The binder covers a mostly helical surface of a MarR family transcriptional regulator from Bacillota, where aromatic and aliphatic side chains lie among charged and polar ones.

Target sequence: MTKNDMDVLLFYLLFYKAVDELLKYSKNLNIEHLNVLYAIIDYHKTSHQGMDIETLMKKTYLSKRTLLYLVSHLYHENWIFKSYDANDQRRLRILPVEMYERKMNHLLLEIGELLENNYLKTSIKNMNYCKLTYLITIYKVLSKIEKNIKHYQLSLNDLLVLGIIWLNQNDISLKSINYFSRCQSININLVIKRLQQSGYILKKRDDLDERRVCIKLNMSKKKEIHDILSHCSKMIKKELTL

Starting minibinder, 72 residues: MTDEELKEKMQKVYEEIVEGYESGELNFEDAPSVFVRGFLELLEKFDDSQEKLMKTEFYKLLFSLFKYLNKN

Computed backbone of the complex, before any changes:
Amino acid sequence: MTKNDMDVLLFYLLFYKAVDELLKYSKNLNIEHLNVLYAIIDYHKTSHQGMDIETLMKKTYLSKRTLLYLVSHLYHENWIFKSYDANDQRRLRILPVEMYERKMNHLLLEIGELLENNYLKTSIKNMNYCKLTYLITIYKVLSKIEKNIKHYQLSLNDLLVLGIIWLNQNDISLKSINYFSRCQSININLVIKRLQQSGYILKKRDDLDERRVCIKLNMSKKKEIHDILSHCSKMIKKELTL
Amino acid sequence: MTDEELKEKMQKVYEEIVEGYESGELNFEDAPSVFVRGFLELLEKFDDSQEKLMKTEFYKLLFSLFKYLNKN
Repeated sequence: MTKNDMDVLLFYLLFYKAVDELLKYSKNLNIEHLNVLYAIIDYHKTSHQGMDIETLMKKTYLSKRTLLYLVSHLYHENWIFKSYDANDQRRLRILPVEMYERKMNHLLLEIGELLENNYLKTSIKNMNYCKLTYLITIYKVLSKIEKNIKHYQLSLNDLLVLGIIWLNQNDISLKSINYFSRCQSININLVIKRLQQSGYILKKRDDLDERRVCIKLNMSKKKEIHDILSHCSKMIKKELTL
Repeated sequence: MTDEELKEKMQKVYEEIVEGYESGELNFEDAPSVFVRGFLELLEKFDDSQEKLMKTEFYKLLFSLFKYLNKN
């Protein structure tokens, strides 16, 4: 695996978490909410009708249960209206709020200011959703990665932690990875448990100071870890035309 | 360590990478990895009370580096 491959993977995983954290603390949202909201707005702009849940499932590839939860949250945060078909009370119709364009533009400007706006391409200047489309593209490639690594019983957080250990010469103190994980809002105990159970990492106590614990890659799995990290990076490069 | 000392140390990691890249001592492909390693070295020195500041400065400088590297 090249260093460029690792750097691409780490930057986009960290970028995703930074935007997700900003949305959480500033607007009580996450990027998945934006993906659903984008689908609702796009449908409204093209059809001028309320979106039904079945069409939303097809556009987002999310389960009905997941979508109803996300839609309910968007409703409570005043992004969308919910209505029910007069002929079938079970048939939900979803519409964006009246001033959705202005509200979305303010959100994207705030995100851009914190992320040094030049990262979000400006060649599509004045288009309401160009920055949103970029974020949604990153979300979709990371979602595809997450599905692919499920075969290895890994999450995106597990992938990020593996990448950090890999960069740190396959060895990192528990103190350092714990602090890093707290910065990324990662439950490090769950990640370490999963990675140990899957055989990807080992814990080792210092012989002289049992309070000092290091996390090491399992070197018998080094090629598998390399192949996973490299493949994920190449998926990002391809989708973002890097 | 004070908040100002922490910010200064993190800014120094960023500046050393930019200087190394501009001088030709650090090639483009290595810069993000060096940034992450420099940040990891600082994590052993952080006070728990500085977690929010550490998170804010990490992301600020990471995206500054990303912006710098993308301009080629």

All structures and outcomes here come from comparing computed models, not from measurement. Each design is judged against the reference, the best binder so far. Substituted residues belong to the binder, and the partners they touch belong to the target.

Design 1 changes arginine 37 to tyrosine and phenylalanine 66 to tyrosine. Arg37, in helix 2, hydrogen-bonds to the Leu167 backbone, while Phe66, in helix 3, rests against Phe11 and Tyr12. The design is predicted to bind worse. It cannot be placed reliably on the target, so the cause is unclear.

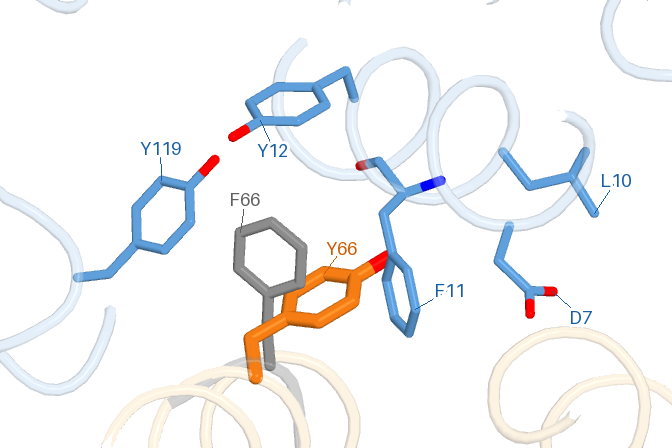
Phenylalanine 66 to tyrosine is overlaid on the reference pose, with the old side chain gray, the new one orange and target residues, including Phe11 and Tyr12, blue. Only one of the repeated predictions is pictured each time, with dashes for its possible hydrogen bonds; a bond that most other predictions lack is treated as absent in the text.

Design 2 changes leucine 40 to tyrosine and lysine 55 to glutamine. Leu40 nestles among Ile164, Asn168, Ile172 and Phe180, and Lys55 forms a salt bridge with Glu21. The calculation disfavors the pair. The pose is uncertain, but crowding by the larger ring or loss of the charge could be responsible.

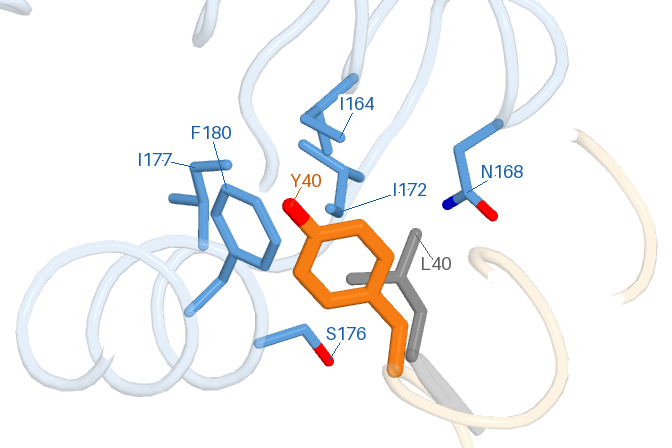
Leucine 40 to tyrosine is overlaid on the reference pose near target Ile164, Ile172 and Phe180.

Design 3 changes proline 32 to alanine and glutamate 51 to aspartate. Pro32 touches Asp7 and Phe11, and Glu51 pairs with Arg182. The modelled interface improves greatly, and this becomes the reference. The binder shifts: Ala32 meets Val8 and Phe11, Asp51 keeps the salt bridge and adds Tyr179, and binder Phe28 reaches Phe11 and Tyr12. Alanine may suit helix 2 better than proline, though neither substitution is tested alone.

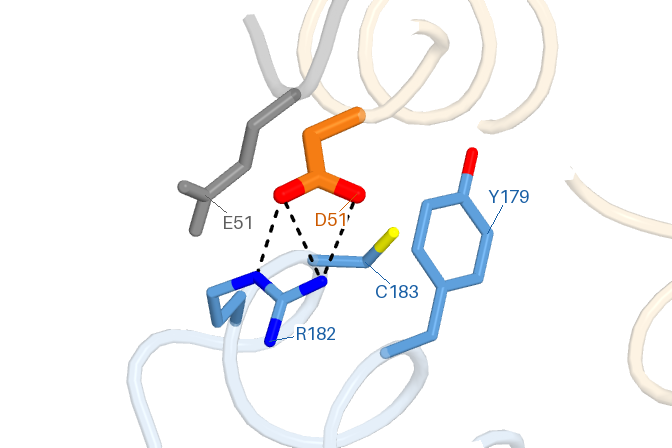
Glutamate 51 to aspartate is shown with target Tyr179, Arg182 and Cys183.

Design 4 changes glutamate 29 to phenylalanine and phenylalanine 63 to asparagine. Glu29 touches Val8 and pairs with Lys237, close to the like-charged Asp5. Phe63 sits among Phe15, Ala18, Val19, Leu22 and Leu115. Predicted binding weakens sharply. No reliable pose emerges, but a small polar amide probably suits that hydrophobic pocket poorly.

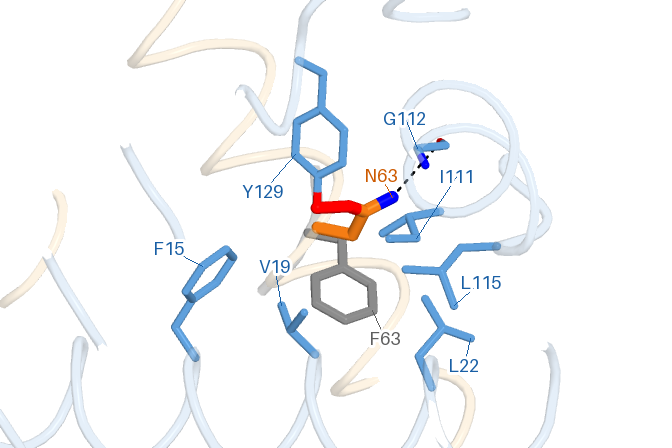
Phenylalanine 63 to asparagine is shown with target Phe15, Val19, Leu22 and Leu115.

Design 5 changes phenylalanine 28 to lysine and phenylalanine 46 to valine. Phe28 contacts Phe11, Tyr12 and Leu242, while Phe46, in a loop, leans on Tyr179. The modelled interface deteriorates. Lys28 gives up the aromatic partners and hydrogen-bonds to the Leu242 backbone, and Val46 still touches Tyr179. Removing both rings may cost too much packing in this setting.

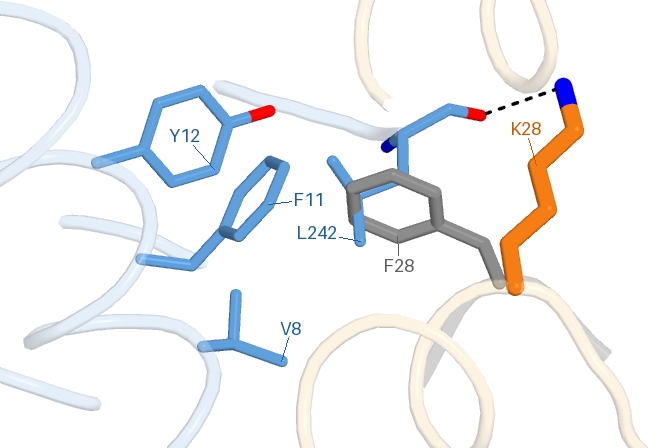
Phenylalanine 28 to lysine is shown with target Phe11, Tyr12 and Leu242.

Design 6 changes tyrosine 14 to aspartate and phenylalanine 66 to glutamine. Tyr14, in helix 1, touches Leu120, and Phe66 now lies against Phe15, Cys130 and Tyr134. The pair is predicted to be harmful. Asp14 has no lasting partner, while Gln66 keeps Phe15 and bonds to the Tyr129 backbone. That bond apparently cannot repay the lost hydrophobic contact.

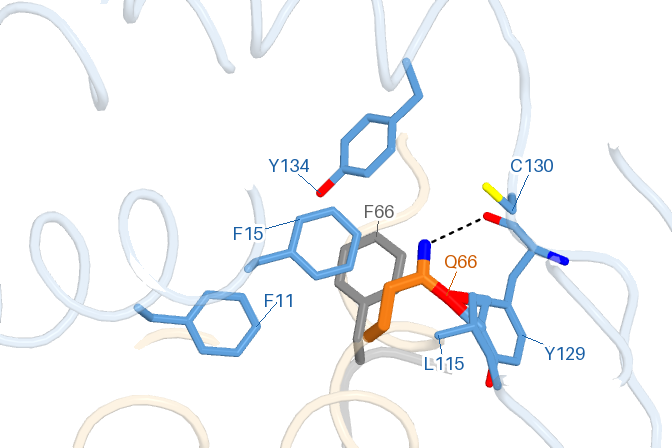
Phenylalanine 66 to glutamine is shown with target Phe15, Tyr129 and Tyr134.

Design 7 changes glutamate 29 to leucine and phenylalanine 35 to glycine. Glu29 pairs with Lys237, and Phe35 rests on Phe11. The design is predicted to bind far worse. Its placement is unresolved, but leucine cannot form a salt bridge, and glycine removes a ring and may loosen helix 2.

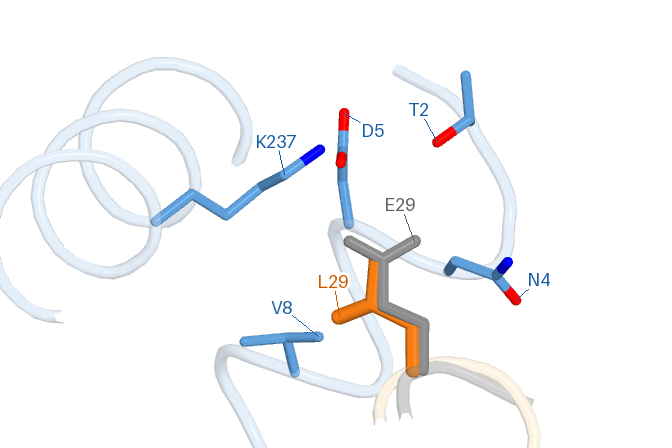
Glutamate 29 to leucine is shown with target Asp5, Val8 and Lys237.

Design 8 changes arginine 37 to glutamate and serine 64 to alanine. In this reference Arg37 pairs with Asp7, and Ser64 touches Tyr119. The calculation strongly disfavors the result. Glu37 finds Lys3 but lies close to Asp7, and Ala64 loses steady contact. Repulsion between the two acids is a plausible cause.

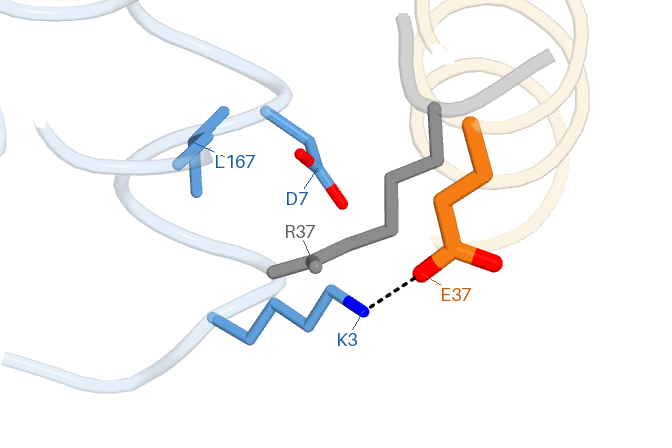
Arginine 37 to glutamate is shown with target Lys3, Asp7 and Leu167.

Design 9 changes lysine 67 to valine and tyrosine 68 to arginine. Lys67 pairs with Glu116 and lies along Ile124, Met127 and Tyr129, whereas Tyr68 has no consistent partner. The pair is predicted to be harmless but no better, so the reference stands. Val67 touches Ser123 and Arg68 hydrogen-bonds to Tyr119, perhaps offsetting the lost contacts.

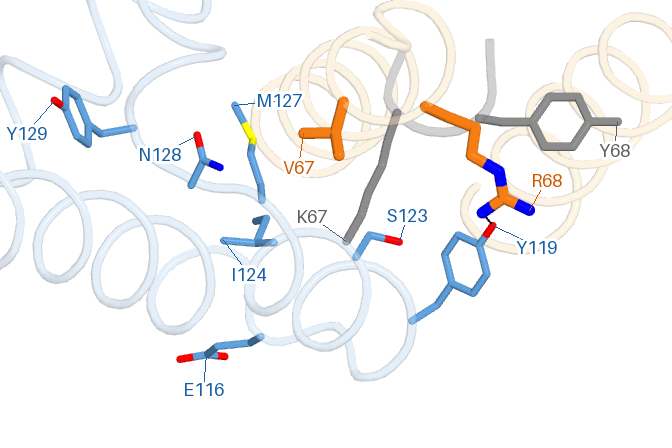
Lysine 67 to valine and tyrosine 68 to arginine are shown with target Glu116, Tyr119 and Ser123.

Design 10 changes alanine 32 to aspartate and glutamate 44 to aspartate. Ala32 sits against Val8 and Phe11, while Glu44 bonds to Asn168 and Ser176 and pairs with Arg212. Predicted binding is much weaker. There is no dependable pose, but burying a charge against nonpolar residues is likely costly, and the shorter acid at 44 may contribute.

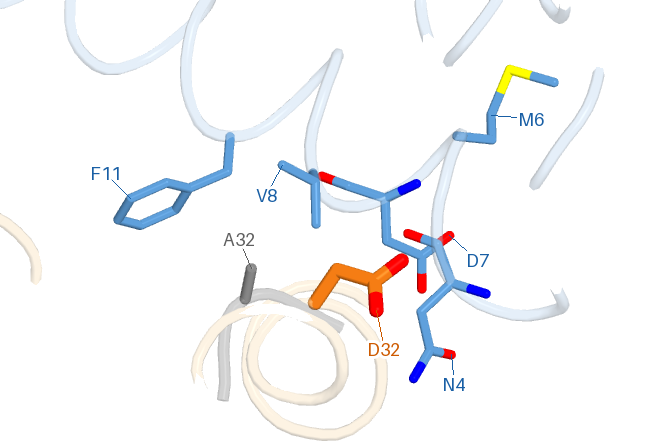
Alanine 32 to aspartate is overlaid on the reference pose near target Asp7, Val8 and Phe11.

Design 11 changes leucine 43 to alanine and lysine 71 to serine. Leu43 contacts Phe180 and bonds through its backbone to Ser176, while Lys71 has no regular partner. The modelled interface deteriorates markedly. Ala43 touches only Tyr179, Ser71 stays free, and other helix 2 contacts disappear, suggesting that the leucine helps seat this helix.

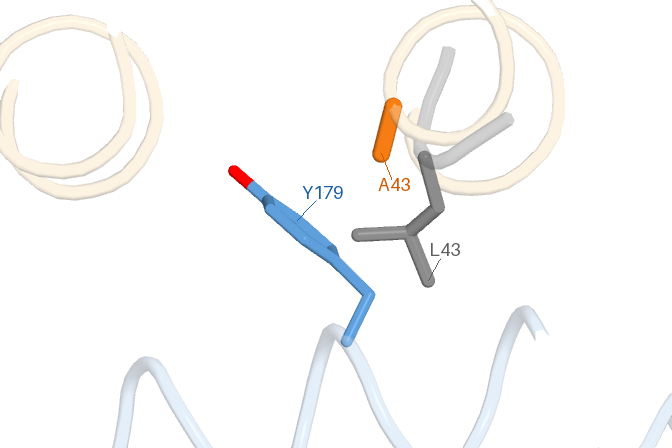
Leucine 43 to alanine is shown beside target Tyr179, with the old binder overlaid on the new pose.

Design 12 changes phenylalanine 28 to lysine and lysine 67 to alanine. Phe28 touches Phe11, Tyr12 and Leu242, and Lys67 pairs with Glu116. The design is predicted to bind better and becomes the reference. Lys28 again bonds to the Leu242 backbone, and Ala67 touches Ile124. The contrast with design 5 suggests that the accompanying substitution matters. Alanine may favor helix 3, but the contacts do not explain the gain.

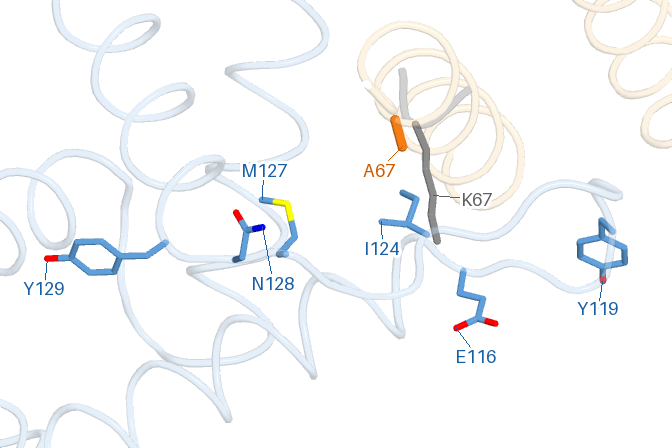
Lysine 67 to alanine is shown with target Glu116, Ile124, Met127 and Tyr129.

Design 13 changes glutamate 29 to phenylalanine and aspartate 47 to glutamate. Glu29 lies against Val8 near Asp5, and the loop residue Asp47 makes no persistent contact. The pair is predicted to be very harmful. Phe29 reaches Val8, Lys237 and Leu242, and Glu47 grazes Tyr179. Added packing seemingly cannot replace the acid at 29.

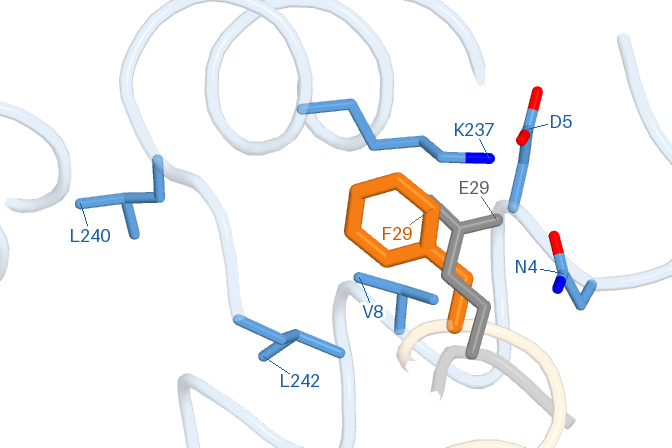
Glutamate 29 to phenylalanine is shown with target Val8, Lys237 and Leu242.

Design 14 changes glutamate 44 to aspartate and aspartate 48 to tyrosine. Glu44 hydrogen-bonds to Ser176, and Asp48 pairs with Arg182. The design is heavily disfavored by the calculation. Asp44 bonds to Ser173, Ser176 and Arg212, while Tyr48 touches Tyr179 and hydrogen-bonds to Arg182. The lost salt bridge at 48 may matter, but these contacts hardly account for so large a decline.

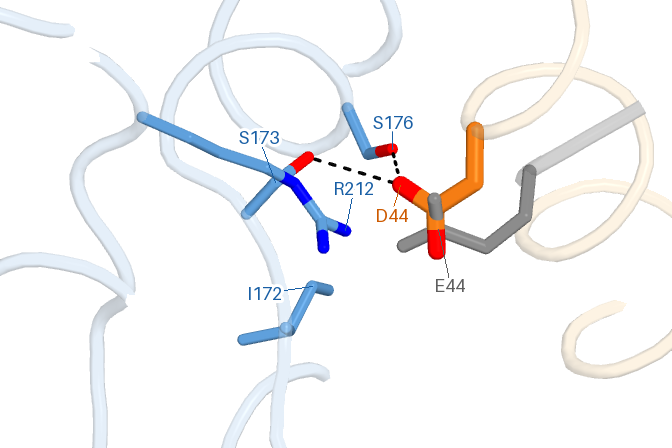
Glutamate 44 to aspartate is shown with target Ser173, Ser176 and Arg212.

Design 15 changes phenylalanine 46 to valine and aspartate 51 to isoleucine. Both old residues touch Tyr179, and Asp51 also pairs with Arg182. The substitutions are predicted to strengthen binding and are carried forward. Val46 keeps Tyr179, and Ile51 lies against Tyr179 and Arg182. Because binder Asp48 still pairs with that arginine, nonpolar packing may be worth more here than a second acid.

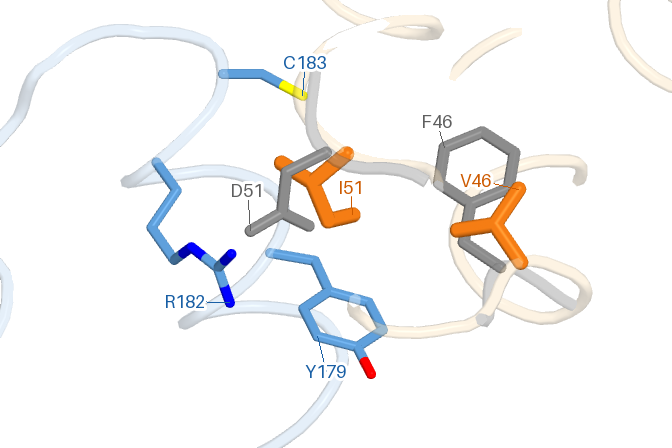
Aspartate 51 to isoleucine and phenylalanine 46 to valine are shown with target Tyr179, Arg182 and Cys183.

Design 16 changes leucine 43 to alanine and aspartate 48 to glutamate. Leu43 contacts Tyr179 and Phe180, and Asp48 engages Tyr179 and Arg182. The design is predicted to bind worse. Glu48 preserves the aspartate's interactions, but Ala43 only brushes Ser176 and Tyr179. As in design 11, the missing leucine is the likelier cause.

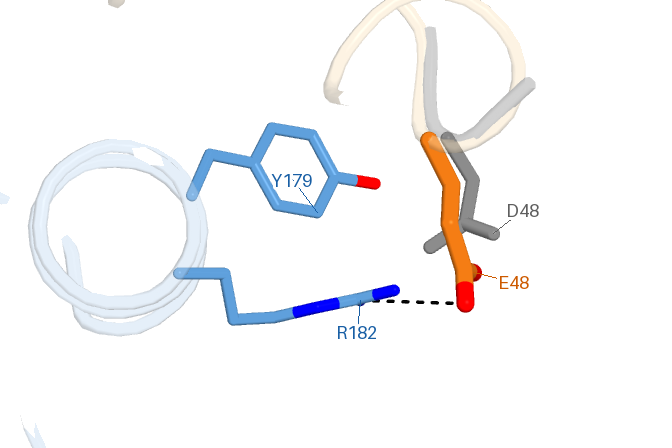
Aspartate 48 to glutamate is shown with target Tyr179 and Arg182.

Design 17 changes lysine 28 to arginine and glutamate 29 to proline. Lys28 bonds to the Leu242 backbone, and Glu29 pairs with Lys237. The modelled interface deteriorates severely. The binder moves, with Arg28 pairing with Asp7 and Pro29 touching Lys3 and Asn4. Losing both links to the target's C-terminal end may be responsible.

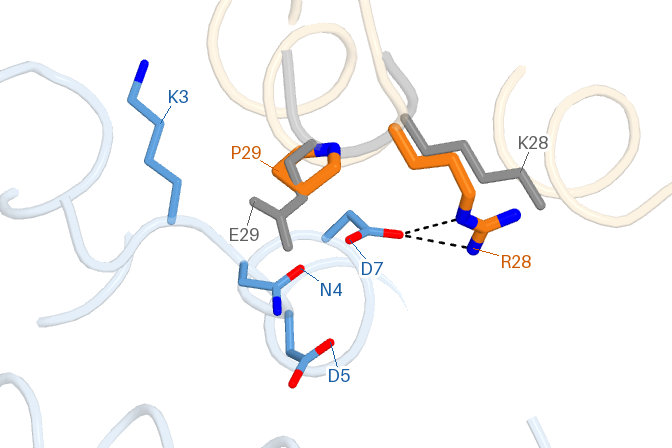
Glutamate 29 to proline and lysine 28 to arginine are shown near target Lys3, Asn4 and Asp7, with the old binder overlaid on the new pose.

Design 18 changes glutamate 29 to phenylalanine and lysine 71 to serine. Glu29 contacts Val8 and Lys237, while Lys71 has no stable partner. The pair is predicted to weaken binding greatly. Phe29 meets Val8 and Leu242, the pose shifts, and binder Lys28 loses Leu242. Since Ser71 also stays free, the substitution at 29 is the probable cause.

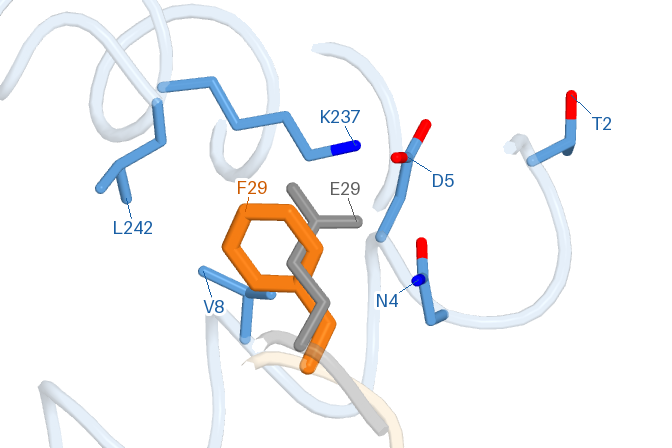
Glutamate 29 to phenylalanine is shown with target Asp5, Val8, Lys237 and Leu242.

The best binder overall is design 15: MTDEELKEKMQKVYEEIVEGYESGELNKEDAASVFVRGFLELLEKVDDSQIKLMKTEFYKLLFSLFAYLNKN

It differs from the start by Lys28, Ala32, Val46, Ile51 and Ala67. Its interface is modelled with confidence, and it is predicted to bind far better than the starting design.

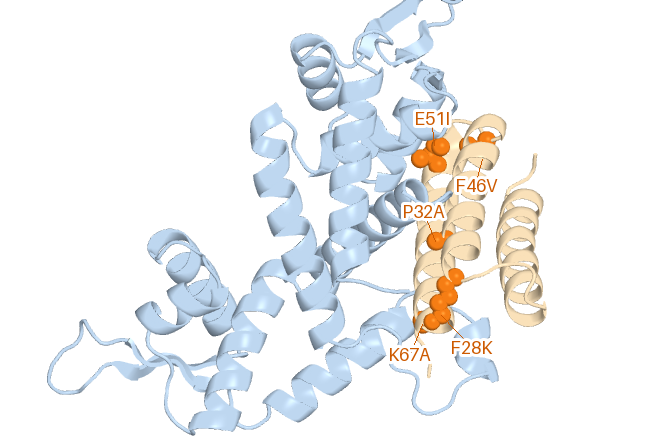
The final complex is shown with the target pale blue, the binder pale orange and the side chains that differ from the start as orange spheres.

The predictions favor a hydrophobic center with matched charges around it, although paired substitutions leave each position's role an inference. On the binder, they favor a small nonpolar residue at 32 and a ring at 35 against target Phe11, and phenylalanines at 63 and 66 around target Phe15. Aliphatic side chains at 40, 43 and 51 suit the target's Ile164, Phe180 and Tyr179. At the edges, they favor the binder's Glu29 near Lys237, Arg37 near Asp7, Glu44 near Ser176 and an acid at 48 near Arg182, whereas the salt bridges from 51 and 67 appear dispensable. They disfavor designs that put polar groups into the hydrophobic center, shrink the binder's Leu43, reverse the charge at 37, or replace its Glu29 with a nonpolar residue.